# Fitting a minibinder to the helices and strand edge of ZapA

The surface this binder covers has two parts: a largely hydrophobic face formed by helices, and the exposed edge of a beta strand beside it. Both belong to the cell division protein ZapA from Bacteroidota.

Target sequence: MATTYQEEGKNLKINVFIADEKYAILIPRNEHQSDEEEIIRRSAKRVNDAIRELESVQKGITRVNSLAMVALQLAVNLSKLSAAHQSRENDIEKSLRELEAELGEEVKRINEYISKE

Starting binder, 77 residues: MKSPKEEFESLSDEQKAVAAIIAFLSALNGGPTGVAPPIVDDDGILEIYIYDDDDDDDDEAPALYKLMLDFVKERLQ

The binder lays its second helix across the hydrophobic face, rests its third helix alongside, and pairs its second strand with the target's strand edge. None of these binders has been made or tested, so every structure and binding effect here is a prediction. In each round, a script makes replacements in the best design so far, and the variant is compared with that design.

## The central helix and its neighbours

Round 1 changes the binder's Asp13 to Tyr, Ile21 to Met and Ile39 to Thr. Following these replacements, it is predicted to bind much more weakly. The variant has no reliable placement on ZapA, so only the old contacts can guide us. Asp13 touches the target's Val64, Ile39 has no lasting contact, and Ile21 nestles among the target's Val47, Leu67, Val70, Ala71 and Leu74. A longer, floppier methionine may fit that pocket poorly, though its effect cannot be separated from the others.

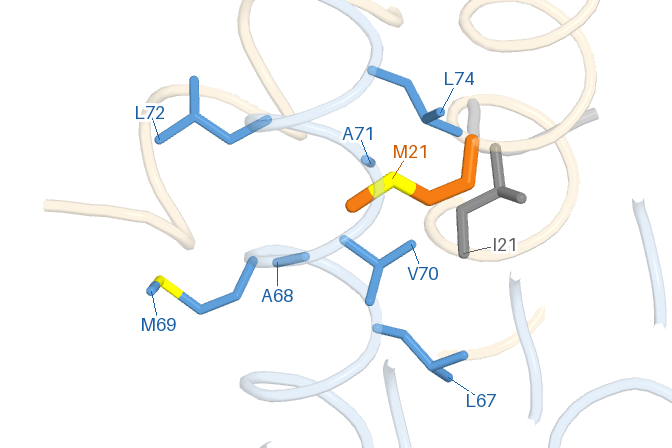
Ile21 to Met near the target's Leu67, Val70, Ala71 and Leu74, overlaid on the earlier pose, with the old side chain gray, the new one orange and target residues blue. These views use one predicted model apiece and draw its polar contacts as dashes; only those that persist from model to model count as bonds in the text.

Round 2 takes Ala17 to Ser, Leu28 to Pro and Glu47 to Pro. Once these are in the sequence, expected affinity is far lower, and the binder's position becomes uncertain. Originally, Ala17 touches the target's Leu67, Leu28 lies against its Leu74, Asn77 and Leu78, and Glu47 forms a salt bridge with its Lys13. Proline has no backbone NH and restricts the chain, so placing it in both a helix and a strand plausibly disrupts the fold.

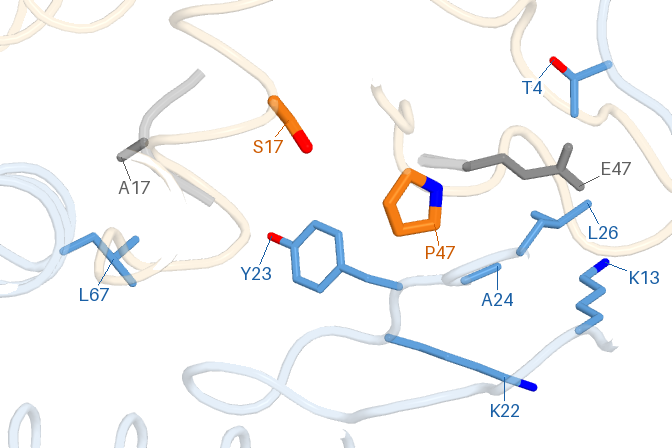
Ala17 to Ser and Glu47 to Pro, overlaid on the earlier pose, with the target's Lys13, Leu26 and Leu67.

Round 3 tries Ile21 to Leu and Ala27 to Val. The sequence containing them is modelled to bind more loosely. Val27 meets the target's Leu78 just as alanine does, while Leu21 stays in the pocket but loses the target's Leu67. Leucine and isoleucine are the same size and branch differently, which suggests that shape matters here, although the bulkier valine may contribute.

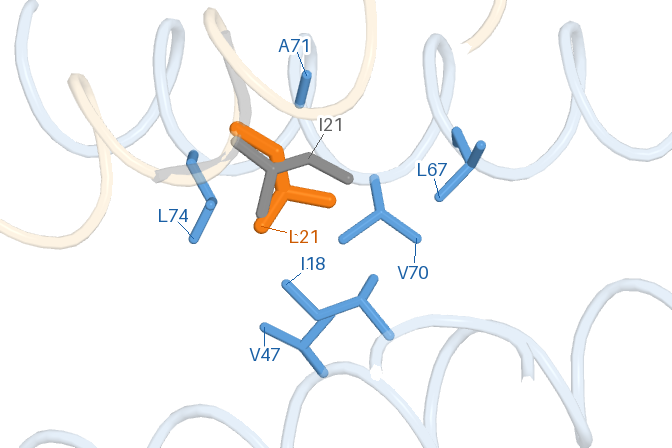
Ile21 to Leu among the target's Val47, Leu67, Val70, Ala71 and Leu74.

Round 4 brings Glu14 to Phe, Ile22 to Leu and Arg75 to Tyr. With these replacements, predicted binding is much weaker, and no dependable arrangement emerges. In the starting design, Glu14 rests on the target's Leu67, Ile22 on its Ile18 and Ile25, and Arg75 hydrogen bonds to its Asn65. Rigid rings may be hard to accommodate where flexible, charged side chains sat.

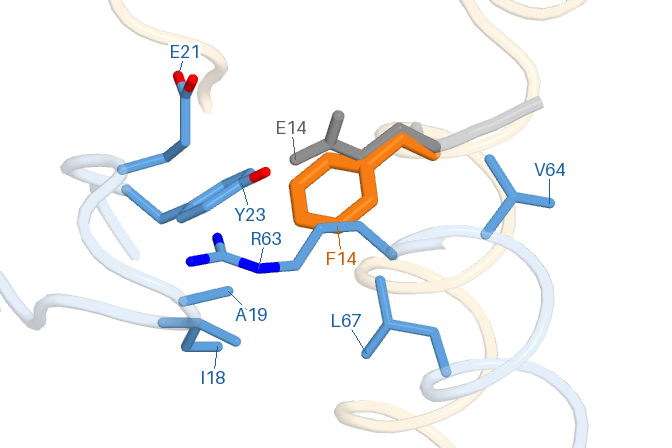
Glu14 to Phe near the target's Tyr23, Arg63, Val64 and Leu67.

Round 5 changes Val18 to Phe, Ala27 to Thr and Arg75 to Ile. Once they are in place, computed affinity drops sharply. Phe18 keeps the target's Ile18 and Tyr23 but loses its Leu67, perhaps because the ring outgrows valine's niche. Thr27 still touches the target's Leu78, and Ile75 trades the hydrogen bond to its Asn65 for simple packing. Nearby, the binder's Val72 and Leu76 lose the target's Ala71 and Asn65, respectively, so the cost may be spread across both helices.

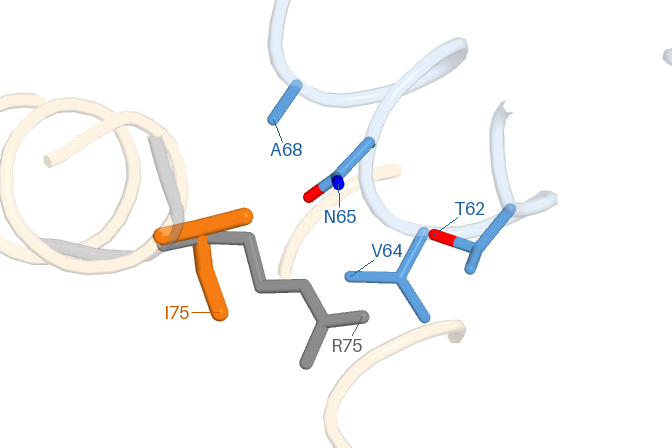
Arg75 to Ile beside the target's Val64, Asn65 and Ala68.

## The paired strand and the helical face

Round 6 combines Phe24 to Gln, Glu47 to His and Ile48 to Arg. This sequence is predicted to bind far more loosely, with no clear position on the target. Phe24 normally covers the target's Ala71, Leu74 and Ala75, a poor setting for a polar amide. His47 removes the negative charge facing the target's Lys13, and Arg48 puts a long, charged side chain where the binder's backbone pairs with the target's Ala24 and Leu26. Any of these could hurt.

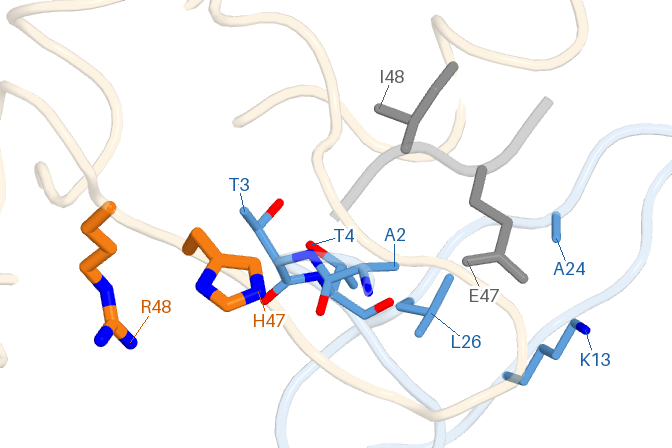
Ile48 to Arg and Glu47 to His, overlaid on the earlier pose, near the target's Lys13, Ala24 and Leu26.

Round 7 takes Phe24 to Leu and Leu69 to Thr. Following this pair, the binder is expected to bind more weakly. Leu24 reaches the same target residues as phenylalanine, and position 69 only grazes the target's Ala75 either way, so these contacts do not explain the decline. Elsewhere, the salt bridge from the binder's Asp41 to the target's Lys13 disappears, as does Val72's contact with the target's Ala71. Threonine, a poorer helix former than leucine, might unsettle the third helix.

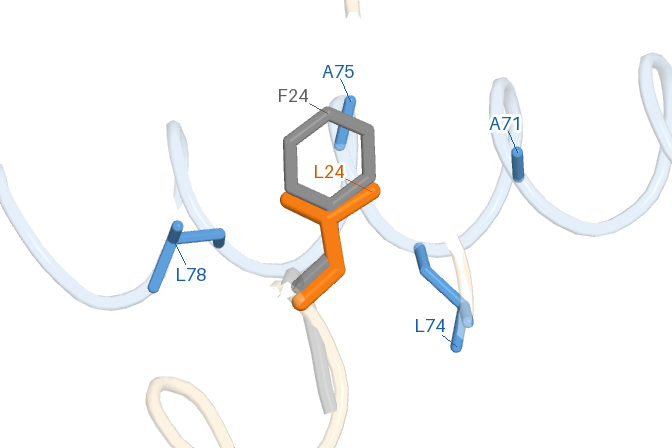
Phe24 to Leu against the target's Ala71, Leu74, Ala75 and Leu78.

Round 8 introduces Ile21 to Leu, Ile45 to Tyr and Tyr49 to His. With them in the sequence, predicted affinity is much lower, and the docking is too uncertain to read. Ile45 ordinarily sits against the target's Lys22 and Tyr23, and Tyr49 against its Asn11 and Leu26. Leu21 also appears in round 3's milder decline, so the altered strand may add a penalty of its own.

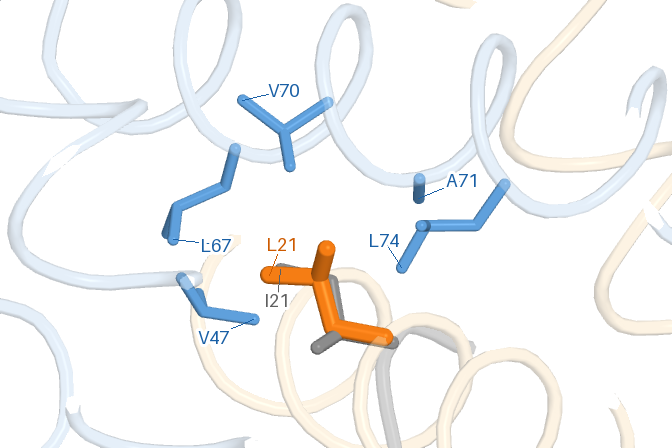
Ile21 to Leu with the target's Val47, Leu67, Val70, Ala71 and Leu74.

Round 9 tries Leu46 to Val and Arg75 to Val. The sequence containing both is modelled to bind about as tightly as before, and it is not adopted. Val46 preserves the packing on the target's Tyr23 and the backbone hydrogen bond to its Ala24. Val75 lies against the target's Val64, Asn65 and Ala68 without arginine's hydrogen bond. That bond therefore looks dispensable, unless strand-friendly Val46 offsets its loss. Asp41's salt bridge also goes without an evident net cost.

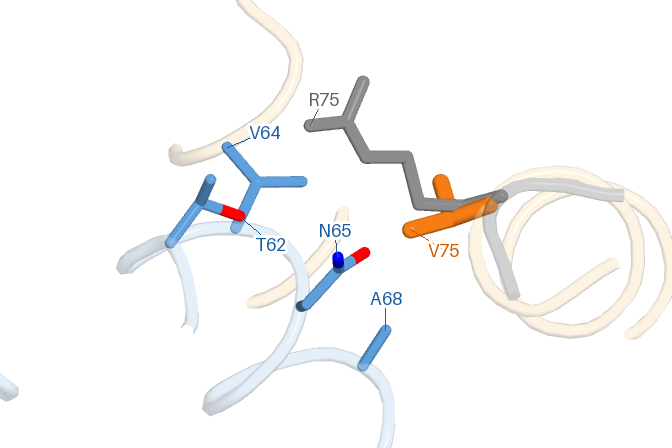
Arg75 to Val near the target's Val64, Asn65 and Ala68.

Round 10 changes Glu14 to Gln and Ile48 to Val. Following these replacements, predicted binding is stronger, and this becomes the best design so far. Gln14 still rests on the target's Leu67, and Val48 keeps the backbone hydrogen bonds to its Ala24 and Leu26. Asp41's salt bridge and Val72's contact with the target's Ala71 drop out, so the contacts do not account for the gain. Removing a charge beside a hydrophobic patch might help, as might trimming a strand residue while keeping its branched shape.

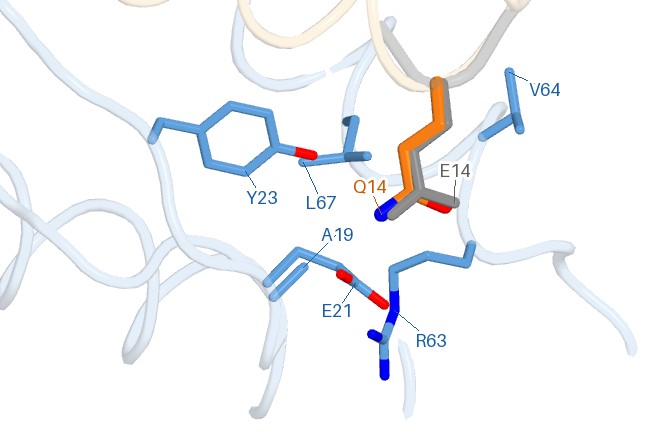
Glu14 to Gln near the target's Tyr23, Val64 and Leu67, with the old binder overlaid on the new pose.

Round 11 adds Ile22 to Ala, Asn29 to Phe and Ile50 to Ala. Once these are present, expected affinity is far lower. Ala22 no longer reaches the target's Ile18 and Ile25, probably leaving a hydrophobic gap. Phe29 packs on the target's Ile39 and Ser43 but cannot make asparagine's hydrogen bond to the serine. Ala50 retains the backbone bond to the target's Leu26 and touches its Ile27. The lost packing at position 22 is a likely contributor, though it is not tested alone.

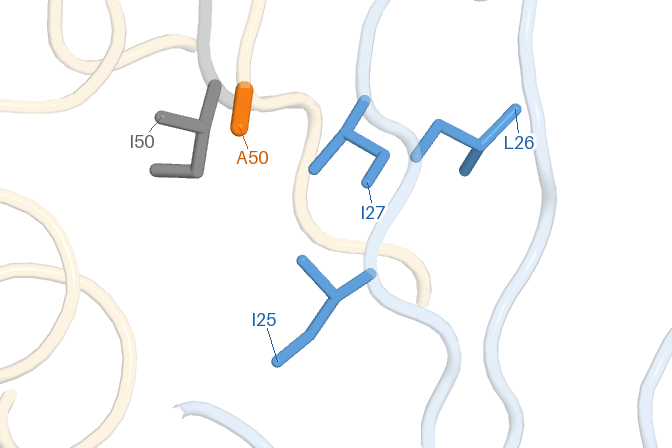
Ile50 to Ala beside the target's Ile25, Leu26 and Ile27.

Round 12 takes Ile45 to Trp and Glu47 to Tyr. The resulting sequence is computed to bind much more loosely. Trp45 keeps the target's Lys22 but loses its Tyr23. Tyr47 spreads over the target's Lys13, Ala24 and Leu26, with a hydrogen bond to the lysine in place of the salt bridge. The broader contact apparently does not repay the lost charge pairing, the altered fit at position 45, or both.

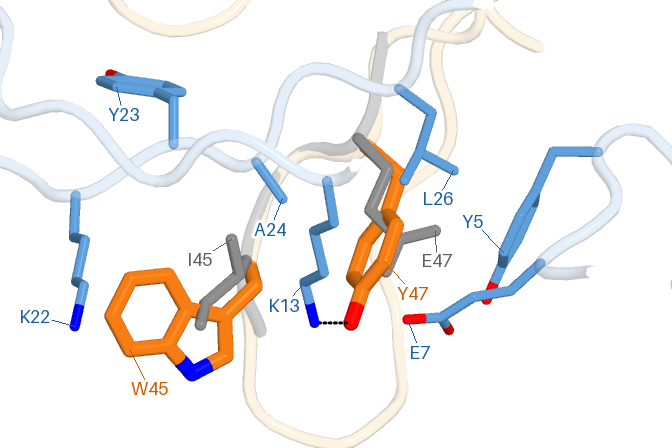
Glu47 to Tyr and Ile45 to Trp near the target's Lys13, Lys22, Tyr23, Ala24 and Leu26.

## The rim of the interface

Round 13 changes Gln14 to Val, Leu46 to Phe and Leu76 to Tyr. After these replacements, predicted binding is far weaker, and the complex cannot be placed with confidence. Beforehand, Gln14 touches the target's Leu67, Leu46 its Tyr23, and Leu76 its Asn65, Ala68, Met69 and Leu72. Rings may crowd the two leucine sites, while valine is less suited to a helix than glutamine.

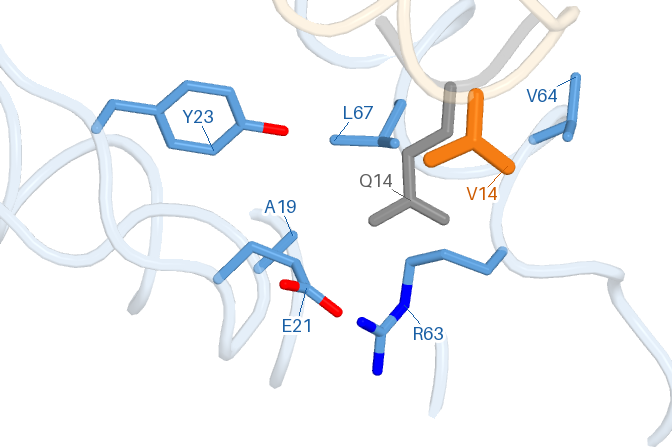
Gln14 to Val near the target's Tyr23, Arg63, Val64 and Leu67.

Round 14 brings Phe24 to Leu, Leu25 to Asp and Asp52 to Pro. Once they are in the sequence, predicted affinity is higher, and all three join Gln14 and Val48 in the best design so far. Leu25 packed on the target's Ser43 and Leu74. Asp25 still touches that leucine, but it hydrogen bonds to the serine and forms a salt bridge with the target's Arg46, while the binder's Asn29 gives up its own bond to Ser43. An acid seems well suited to this polar border of the hydrophobic face.

Pro52, in a loop where its rigidity is easier to accept, settles against the target's Pro28, which aspartate only brushed. The binder's Tyr49 gains the target's Ile27 and Pro28, and Asp41's salt bridge returns. Leu24 keeps phenylalanine's partners. Since it also appears in round 7's weaker prediction, Asp25 and Pro52 are likelier sources of the gain, though neither is isolated.

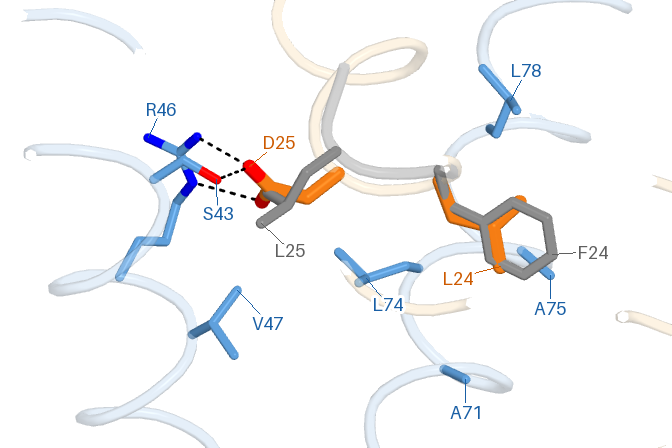
Phe24 to Leu and Leu25 to Asp with the target's Ser43, Arg46, Ala71, Leu74 and Ala75.

Round 15 tries Gln14 to Glu, Val18 to Ala and Leu76 to Pro. The sequence containing them is expected to bind far more loosely, and its orientation is unresolved. In the best design so far, Gln14 now hydrogen bonds to the target's Tyr23, and glutamate would restore a charge there. Ala18 offers less bulk to the target's Ile18, Tyr23 and Leu67, while Pro76 could distort the end of the third helix.

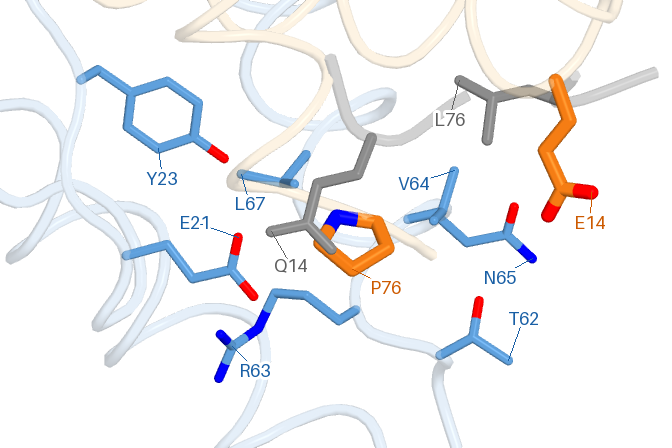
Gln14 to Glu and Leu76 to Pro, overlaid on the earlier pose, near the target's Tyr23, Asn65 and Leu67.

Round 16 changes Val48 to Glu and Tyr51 to Phe. Following them, modelled binding is much weaker, with no trustworthy structure for the complex. Tyr51 rests on the target's Pro28, and phenylalanine removes only its hydroxyl. Glu48 is the more drastic change, putting a charge in the middle of the paired strand. Together with Arg48 in round 6, it suggests that this position needs to stay nonpolar.

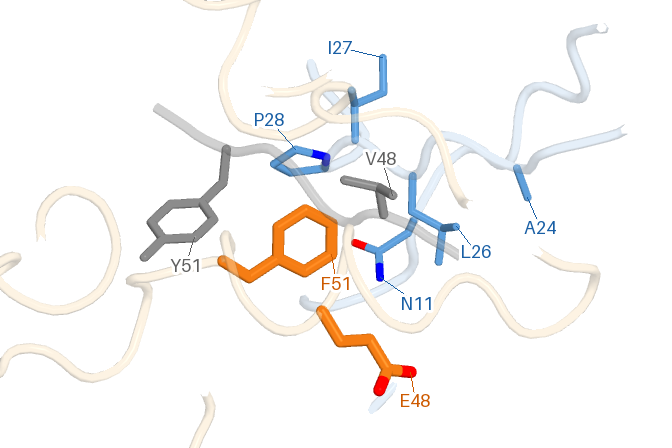
Val48 to Glu and Tyr51 to Phe, overlaid on the earlier pose, near the target's Ala24, Leu26 and Pro28.

## What the ZapA surface asks of a binder

The best design overall comes from round 14 and carries Glu14 to Gln, Phe24 to Leu, Leu25 to Asp, Ile48 to Val and Asp52 to Pro. It is predicted to bind far better than the starting design, with a confidently modelled interface.

Final sequence: MKSPKEEFESLSDQQKAVAAIIALDSALNGGPTGVAPPIVDDDGILEVYIYPDDDDDDDEAPALYKLMLDFVKERLQ

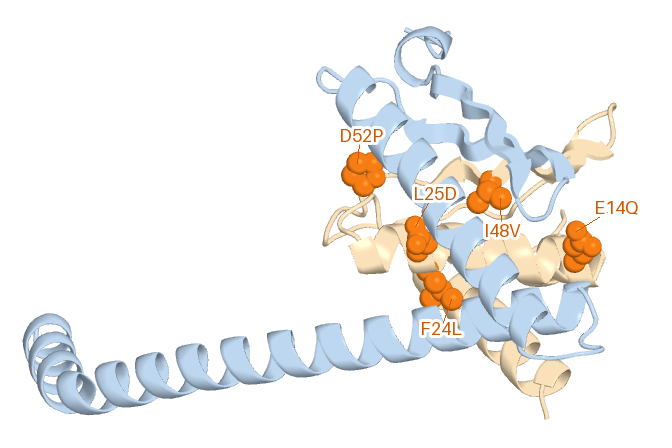
The whole final complex, with the target pale blue, the binder pale orange and side chains that differ from the start shown as orange spheres.

Because every round changes several residues, the lessons for individual positions are inferences. On the helical face, the predictions favor closely fitted aliphatic side chains: the binder's Val18, Ile21, Ile22, Leu24 and Leu28 cover the patch running from the target's Ile18 and Ile25 to its Leu78, with Leu76 alongside. At the border, they favor neutral, polar Gln14 by the target's Tyr23 and acidic Asp25 by its Ser43 and Arg46.

Along the strand, they favor intact backbone pairing from binder positions 46, 48 and 50 to the target's Ala24 and Leu26, with a compact hydrophobic residue at 48. Glu47 supplies a negative charge for the target's Lys13, and Tyr49, Tyr51 and Pro52 gather around its Pro28.

The predictions argue against prolines in the binder's helices or paired strand, a charge at position 48, shrinking positions 18 or 22 to alanine, and large rings at positions 14, 18, 45, 46, 47, 75 or 76.